Biochemist: The target is a DUF1805 domain-containing protein from an unclassified Sporosarcina: MIDLKAIDIEGHIFFSALFELPKTTLIYVGNNKGYIMCSTLDIGQLNEKLEDSNVIAGIAVEVKTVDQLLEASLEAITYEAEELGIKKGMIGREALLKMV

The starting antibody Fv, numbered sequentially along each chain, is: VH: QVQLVQSGAEVKKPGSSVKVSCKVSGGSFKGLLYNWVRQAPGQGLEWMGRIYVSKGKANYAQKFQGRVTITADESTSTAYMELSSLRSEDTAVYYCARGGLFSNEEIWGQGTMVTVSS VL: DIQMTQSPSSLSASVGDRVTITCQASQDVYINVNWYQHKPGKAPNLLISDASKLQTGVPSRFSGSGSGTHFTFTISSLQPEDIATYYCQHDEHNKPVTFGQGTKLEIK

Backbone model:
């Protein structure tokens, strides 16, 4: 199943994507500036790929729905995300509001 | 197995500079960050600064701003810390440490003793 | 720079005792506090990251907790090899890193 939606957070539009694949679920919420997502990879292996991309991103783990992602504490963030005031331990909803 | 090997002990005069190297072998260099920490005799650990290799950016503790320069050379997989205008209070063991923004695994060099005396 | 105030500065305890060390941040740092063990002649050793995440290979008697400004590090049953100085550390990407002043732990 693929579920794509526009969502409103405090008057700001974000896009959510949920992909239900065999044995996995991919979850994303973001806008043209950055995103939060669940991680299906070892967080330690993401350093080189995300660091080199200059992307504003936050990663949560063990998340199965968009609503869970919005309320999850971010376990990892990119350098560019922290420049916007996003912190490890911040919930996804709060982190998205730093991208507006 | 990843190792961080630092340059050897140095004896310096006040007012001079020291440049300590930290060579990474057996693992990745790019996409990681390198911290520099020192400990003077009888004192606690003191962070000096770090470099984010893929960003080419360094930040420094306020205490060392203007005296410390941290750099990286990707072609040799080596990080450097240069401390200028040395004083006797700069006598310490200097450590480099490799970390990552998404990794909690941290690897330390063996330390470099720098002695500042006239 | 964020200040990390660590307590106590020294501590003496017996083998088997529960040991608790605290750290206070000068402002909200969320979970961005690490705990280090440092023995003379060795590099510092990261025990706990992000307030509570036990590092690989670190014995389960070590634990951490807290968020915001108040953090706690605990050794549930002190062992002879735990003689060291322990440091809390604040670490966020875009801010200077700060160590607490250290807690020297000795066995009675």
């Amino acid at each position: 199943m693929i579920d794509l939606k526009a969502i409103d957070i405090e008057g700001h539009i974000f896009f959510s994507a949920l992909f239900e694949l065999p044995k996995t679920t991919l979850i994303y919420v973001g806008n043209n500036k950055g995103y939060i997502m669940c991680s299906t990879l070892d967080i330690g292996q993401l350093n080189e790929k995300l660091e080199d991309s200059n992307v504003i991103a936050g990663i949560a783990v063990e998340v199965k729905t968009v609503d869970q992602l919005l309320e999850a504490s971010l376990e990892a963030i990119t350098y560019e995300a922290e420049e916007l005031g996003i912190k490890k331990g911040m919930i996804g909803r709060e982190a998205l509001l730093k991208m507006v | 197995q990843v190792q961080l090997v630092q340059s050897g002990a140095e004896v310096k005069k006040p007012g001079s500079s020291v440049k300590v190297s930290c060579k990474v072998s057996g693992g990745s260099f790019k996409g990681l960050l390198y911290n520099w920490v020192r400990q003077a005799p009888g004192q606690g650990l003191e962070w000096m600064g770090r470099i984010y290799v893929s960003k080419g950016k360094a930040n420094y503790a306020q205490k060392f701003q203007g005296r410390v320069t941290i750099t990286a050379d990707e072609s040799t997989s080596t990080a450097y810390m240069e401390l200028s205008s040395l004083r006797s209070e700069d006598t310490a063991v200097y450590y480099c440490a490799r970390g990552g923004l998404f990794s909690n695994e941290e690897i330390w060099g063996q330390g470099t003793m720098v002695t500042v005396s006239s | 720079d964020i200040q990390m105030t660590q307590s106590p500065s020294s501590l003496s305890a017996s083998v088997g005792d529960r040991v608790t060390i605290t750290c206070q941040a000068s402002q909200d740092v969320y979970i961005n506090v690490n705990w280090y063990q440092h023995k003379p002649g060795k590099a510092p050793n990261l025990l706990i990251s992000d307030a509570s995440k036990l590092q690989t290979g670190v014995p389960s008697r070590f634990s951490g907790s807290g968020s915001g400004t108040h953090f706690t590090f605990t050794i549930s049953s002190l062992q002879p090899e735990d003689i060291a100085t322990y440091y809390c550390q604040h670490d966020e990407h875009n801010k200077p890193v700060t160590f607490g002043q250290g807690t020297k732990l000795e066995i009675k």

Structural biologist: Every structure and binding outcome here is computed rather than measured.

Biochemist: VH Ser54 only grazes target Glu51 and Asp52. What does S54A do?

Structural biologist: The variant ranks about the same, so the starting design remains the current lead. Alanine grazes the same pair, suggesting that the hydroxyl contributes little in this design.

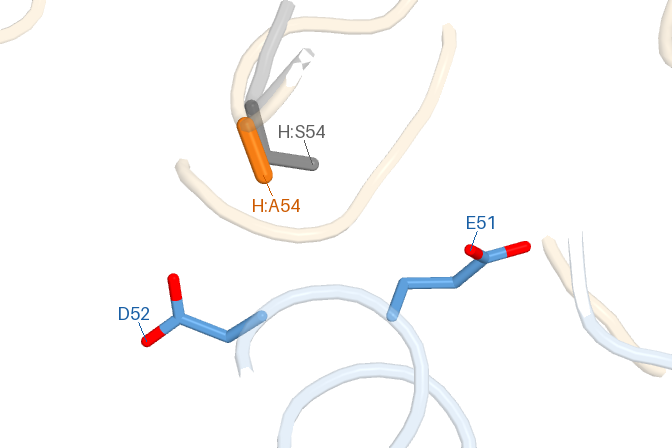
VH S54A near target Glu51 and Asp52, with the old side chain gray, the new one orange and target residues blue. Only one of the repeated predictions is pictured each time, with dashes for its possible hydrogen bonds; some don't hold up in repeat predictions, and the text doesn't count them.

Biochemist: What about VH G31I + VL N94K? The glycine skims target Asn47, Glu48, Glu51 and Asp52; the asparagine rests against target Glu82 and hydrogen-bonds to its backbone.

Structural biologist: The pair ranks lower. Isoleucine meets target Glu48 and Asp52, while lysine contacts target Tyr79 and Glu82 and forms a salt bridge with Glu83. A greasy group beside carboxylates may be costly, but neither mutation is isolated.

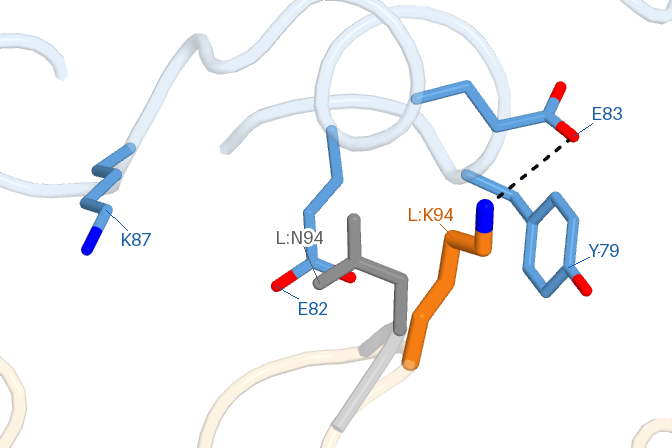
VL N94K with target Tyr79, Glu82, Glu83 and Lys87.

Biochemist: And VH L101G + VL H93Q? The leucine lies against target Glu51 and Tyr79, the histidine against target Ile77 and Glu82.

Structural biologist: Together they are predicted to weaken binding. Glycine hardly reaches target Glu51 and loses Tyr79; glutamine keeps target Glu82 and bonds to the Ile77 backbone. Lost packing or a floppier loop could be responsible, though either mutation may contribute.

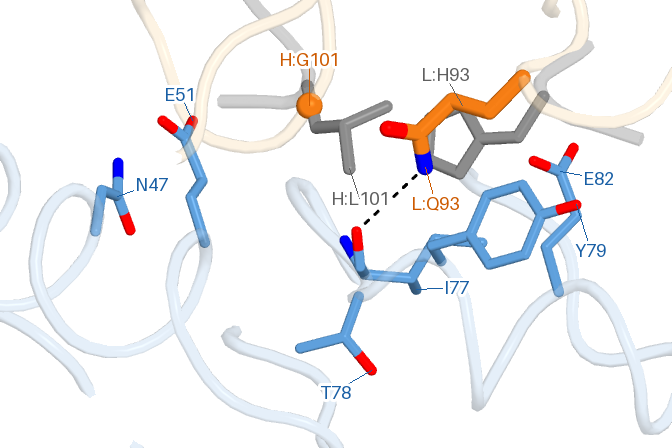
VH L101G + VL H93Q with target Glu51, Ile77, Tyr79 and Glu82.

Biochemist: VH Lys55 pairs with target Glu80, touches Tyr79, and hydrogen-bonds to Asn54 and the Glu51 backbone. How does K55R fare?

Structural biologist: It ranks about level and is not kept. Arginine preserves the salt bridge and tyrosine contact and bonds to the backbones of target Glu51 and Ser53. Either long, positive side chain seems to serve.

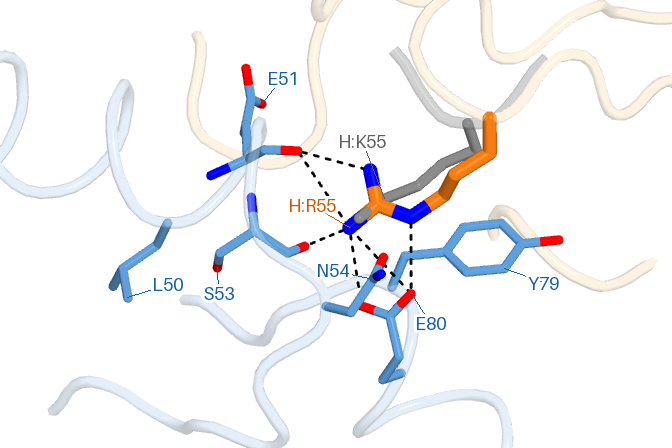
VH K55R with target Glu51, Ser53, Asn54, Tyr79 and Glu80.

Biochemist: What happens with VL H93W, replacing the histidine that sits against target Ile77 and Glu82?

Structural biologist: This variant is predicted to bind more weakly. Tryptophan retains the hydrogen bond from its backbone to target Glu82 but loses the packing, and VL Tyr30 loses its bond to target Glu94. The larger ring probably fits poorly.

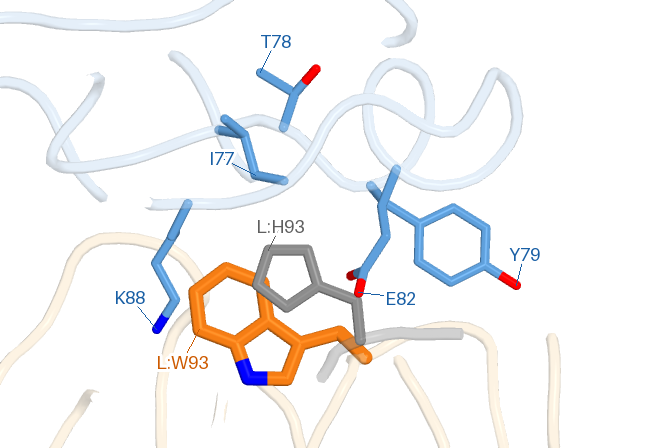
VL H93W with target Ile77, Tyr79 and Glu82.

Biochemist: And VH K55Y, at the lysine paired with target Glu80?

Structural biologist: It ranks far lower. Tyrosine leans on target Asn54 and Tyr79, but the salt bridge and hydrogen bonds vanish, and VH Phe102 loses target Leu50 and Ile77. Since arginine is tolerated, positive charge likely matters here.

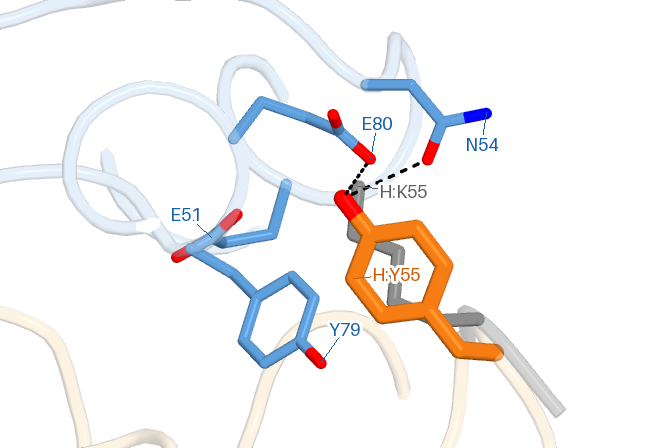
VH K55Y with target Glu51, Asn54, Tyr79 and Glu80.

Biochemist: VL Asn94 contacts target Glu82, and VL Lys95 sits near the similarly charged target Lys87. What does N94D + K95R do?

Structural biologist: Predicted binding is essentially unchanged, so the current lead stays. Aspartate gains a salt bridge with target Lys87 but lies near the negative Glu82, while arginine remains close to target Lys87. Attraction and repulsion may cancel.

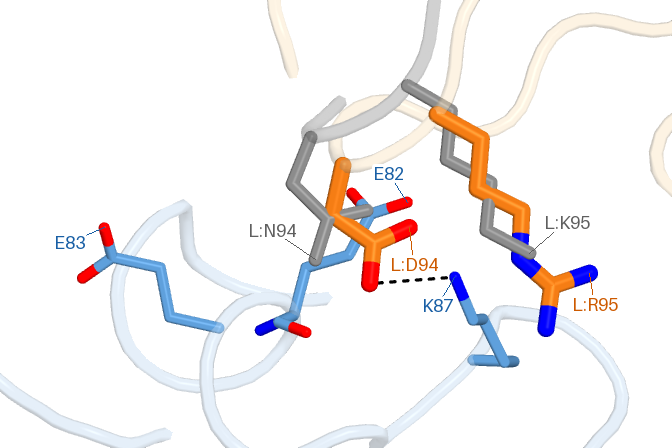
VL N94D + K95R with target Glu82, Glu83 and Lys87.

Biochemist: VL Lys53 just brushes target Glu75. How about K53I?

Structural biologist: That mutation is predicted to weaken binding. Isoleucine makes no lasting contact, and VH Leu101 and VH Phe102 lose some of their partners. Even a loose attraction to the glutamate may be useful, though it does not readily explain those VH shifts.

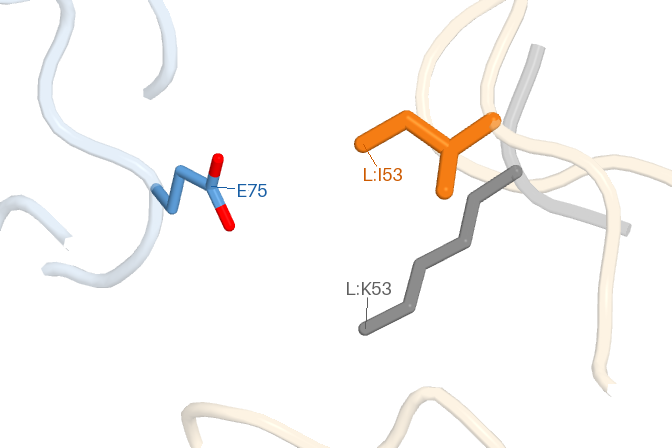
VL K53I with target Glu75.

Biochemist: What of VL N94T, replacing the asparagine bonded to the backbone of target Glu82?

Structural biologist: It ranks higher and becomes the current lead. Threonine nestles against target Tyr79, Glu82 and Glu83, bonding to Glu82 through both backbone and side chain. VH Ser54 gains a bond to target Asp52, although VH Leu101 and VH Phe102 lose some packing. A compact, neutral hydroxyl side chain plausibly suits this acidic helix.

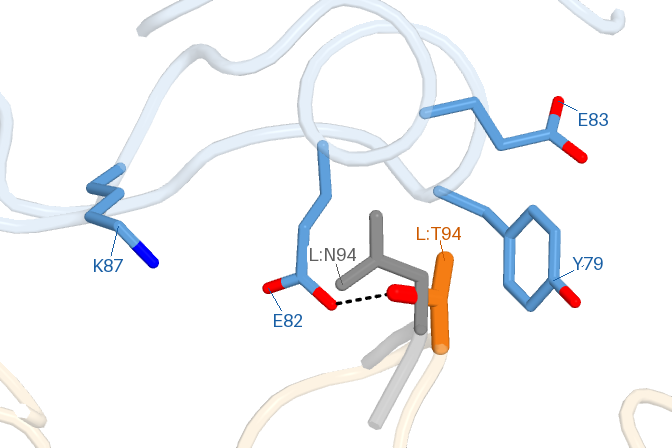
VL N94T with target Tyr79, Glu82, Glu83 and Lys87.

Biochemist: VL Val97 has no consistent contact with the target. What does V97S do?

Structural biologist: The variant is predicted to bind more tightly, so VL V97S is carried forward too. Serine makes no steady contact either, but VH Leu101 regains target Tyr79 and VH Phe102 regains target Leu50. The effect is presumably indirect, perhaps through how the loops settle together.

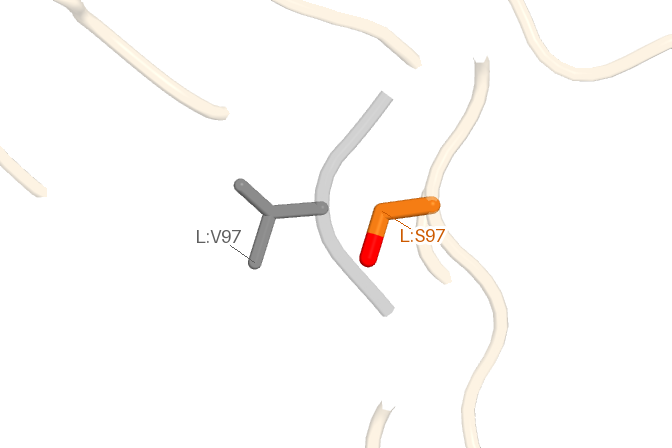
VL V97S, with no target residue close enough to draw.

Biochemist: And VH Y52S + VL T94R? The tyrosine touches target Tyr79 and bonds to the Glu51 backbone; the threonine contacts target Tyr79, Glu82 and Glu83.

Structural biologist: This combination ranks far below the current lead. Serine loses the tyrosine's contacts, arginine keeps the packing but lacks threonine's side-chain bond, and VH Lys57 loses a salt bridge with target Glu83. Removing the ring and crowding the helix are both plausible causes.

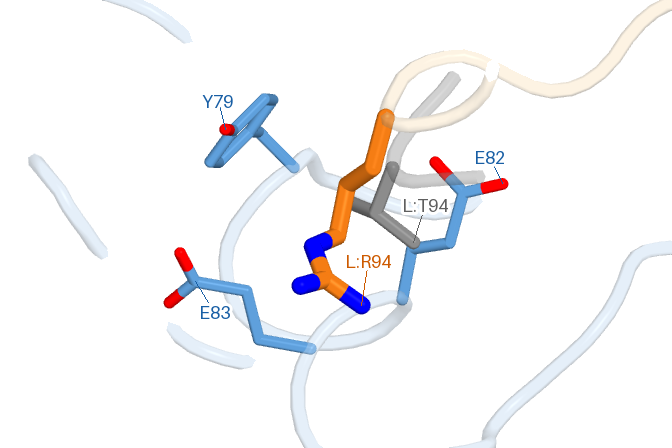
VL T94R with target Tyr79, Glu82 and Glu83.

Biochemist: VH Gly100 grazes target Glu51, and VL Lys95 still sits near target Lys87. How does VH G100K + VL K95T compare?

Structural biologist: It is predicted to strengthen binding, and both mutations join the current lead. The new lysine only grazes target Glu51, and threonine has no stable contact. VH Phe102 gains target Ile59 and switches its backbone bond from target Asn47 to Glu51. Relief of the repulsion between lysines may help, but the two effects cannot be separated.

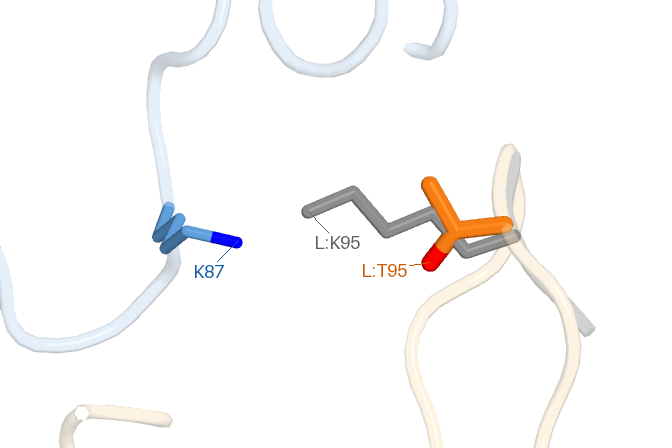
VL K95T with target Lys87.

Biochemist: What about VH L101R? The leucine lies against target Glu51 and Tyr79, with its backbone bonded to Glu51.

Structural biologist: The ranking hardly moves, and leucine stays. Arginine forms salt bridges with target Glu51 and Glu82 and bonds to the backbones of target Ile77 and Thr78. Desolvating these charges, and losses such as VH Phe102's contact with target Leu50, may offset the gains.

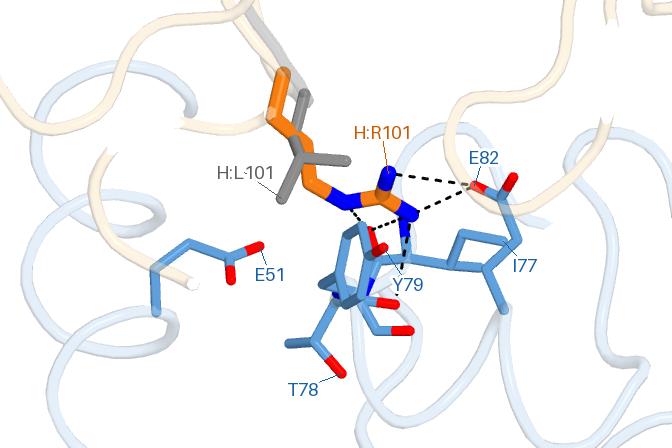
VH L101R with target Glu51, Ile77, Thr78, Tyr79 and Glu82.

Biochemist: VH Lys100 skims target Glu51, while VL Ile31 covers target Lys88 and Gly89. What follows from VH K100P + VL I31V?

Structural biologist: The variant ranks lower. Proline has no steady contact, valine reaches only target Lys88, and VH Phe102 loses target Ile59. A constrained loop, the shorter side chain or both could explain it.

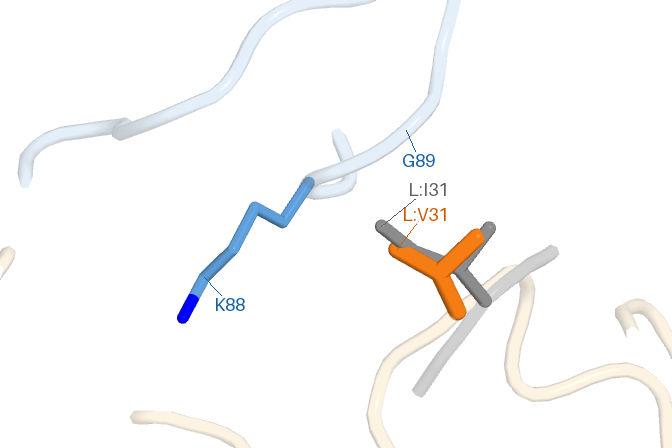
VL I31V with target Lys88 and Gly89.

Biochemist: VL Asn32 touches target Lys88 and hydrogen-bonds to its backbone. And N32D?

Structural biologist: It is predicted to bind far more weakly. Aspartate gains a salt bridge with target Lys87 but loses the backbone bond. VL Ile31 also loses its packing, and VL Tyr30 its bond to target Glu94. Asparagine can donate a hydrogen bond where aspartate cannot, which may anchor this loop.

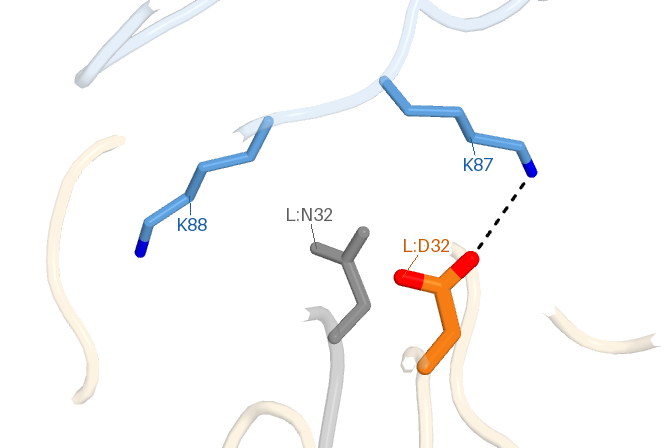
VL N32D with target Lys87 and Lys88.

Biochemist: Neither VH Leu32 nor VH Leu33 steadily contacts the target. What does L32F + L33F give?

Structural biologist: It ranks about even and is not adopted. VH Phe33 reaches target Tyr79 and VH Lys100 pairs with target Glu51, while VH Ser54 loses its bond to target Asp52. The exchange apparently brings no net benefit.

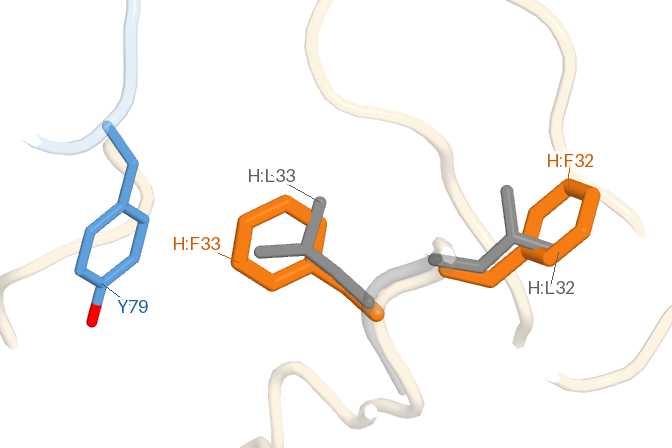
VH L32F + L33F with target Tyr79.

Biochemist: Which design comes out best overall?

Structural biologist: The one carrying VH G100K + VL N94T + VL K95T + VL V97S, which ranks far higher than the start and has a confidently predicted interface: VH: QVQLVQSGAEVKKPGSSVKVSCKVSGGSFKGLLYNWVRQAPGQGLEWMGRIYVSKGKANYAQKFQGRVTITADESTSTAYMELSSLRSEDTAVYYCARGKLFSNEEIWGQGTMVTVSS VL: DIQMTQSPSSLSASVGDRVTITCQASQDVYINVNWYQHKPGKAPNLLISDASKLQTGVPSRFSGSGSGTHFTFTISSLQPEDIATYYCQHDEHTTPSTFGQGTKLEIK

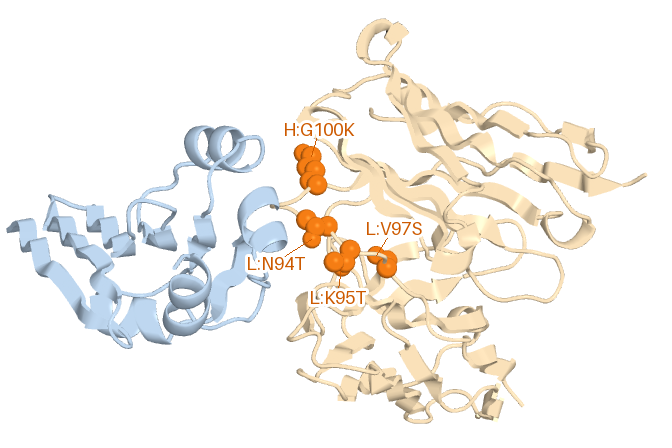
The final complex, with the target pale blue, the binder pale orange and side chains that differ from the start as orange spheres.

Biochemist: So what does this target want from a binder?

Structural biologist: The predictions favor hydrophobic packing bordered by well-placed polar groups. VH Phe102, never varied, lies against target Leu50, Ile59, Ala76 and Ile77, while VH Tyr52 and VH Leu101 meet target Tyr79; arginine can stand in for that leucine. Positive side chains suit the target's glutamates: lysine or arginine at VH 55 for Glu80, VH Lys57 for Glu83 and VL Lys53 for Glu75.

Around target Glu82, the favored residues are VL His93 and a compact VL Thr94, with serine at VL 97 apparently helping indirectly. Around target Lys88, they are VL Ile31 and the neutral amide of VL Asn32, while VL Asp50 and VL Glu92 pair with target Lys88 and Lys87, respectively. VH Lys100 and VL Thr95 are supported only as a pair.

The predictions argue against removing the charge at VH 55 or VL 53, tryptophan at VL 93 and aspartate at VL 32. An added salt bridge does not ensure a higher rank, especially when it costs existing packing or a backbone hydrogen bond.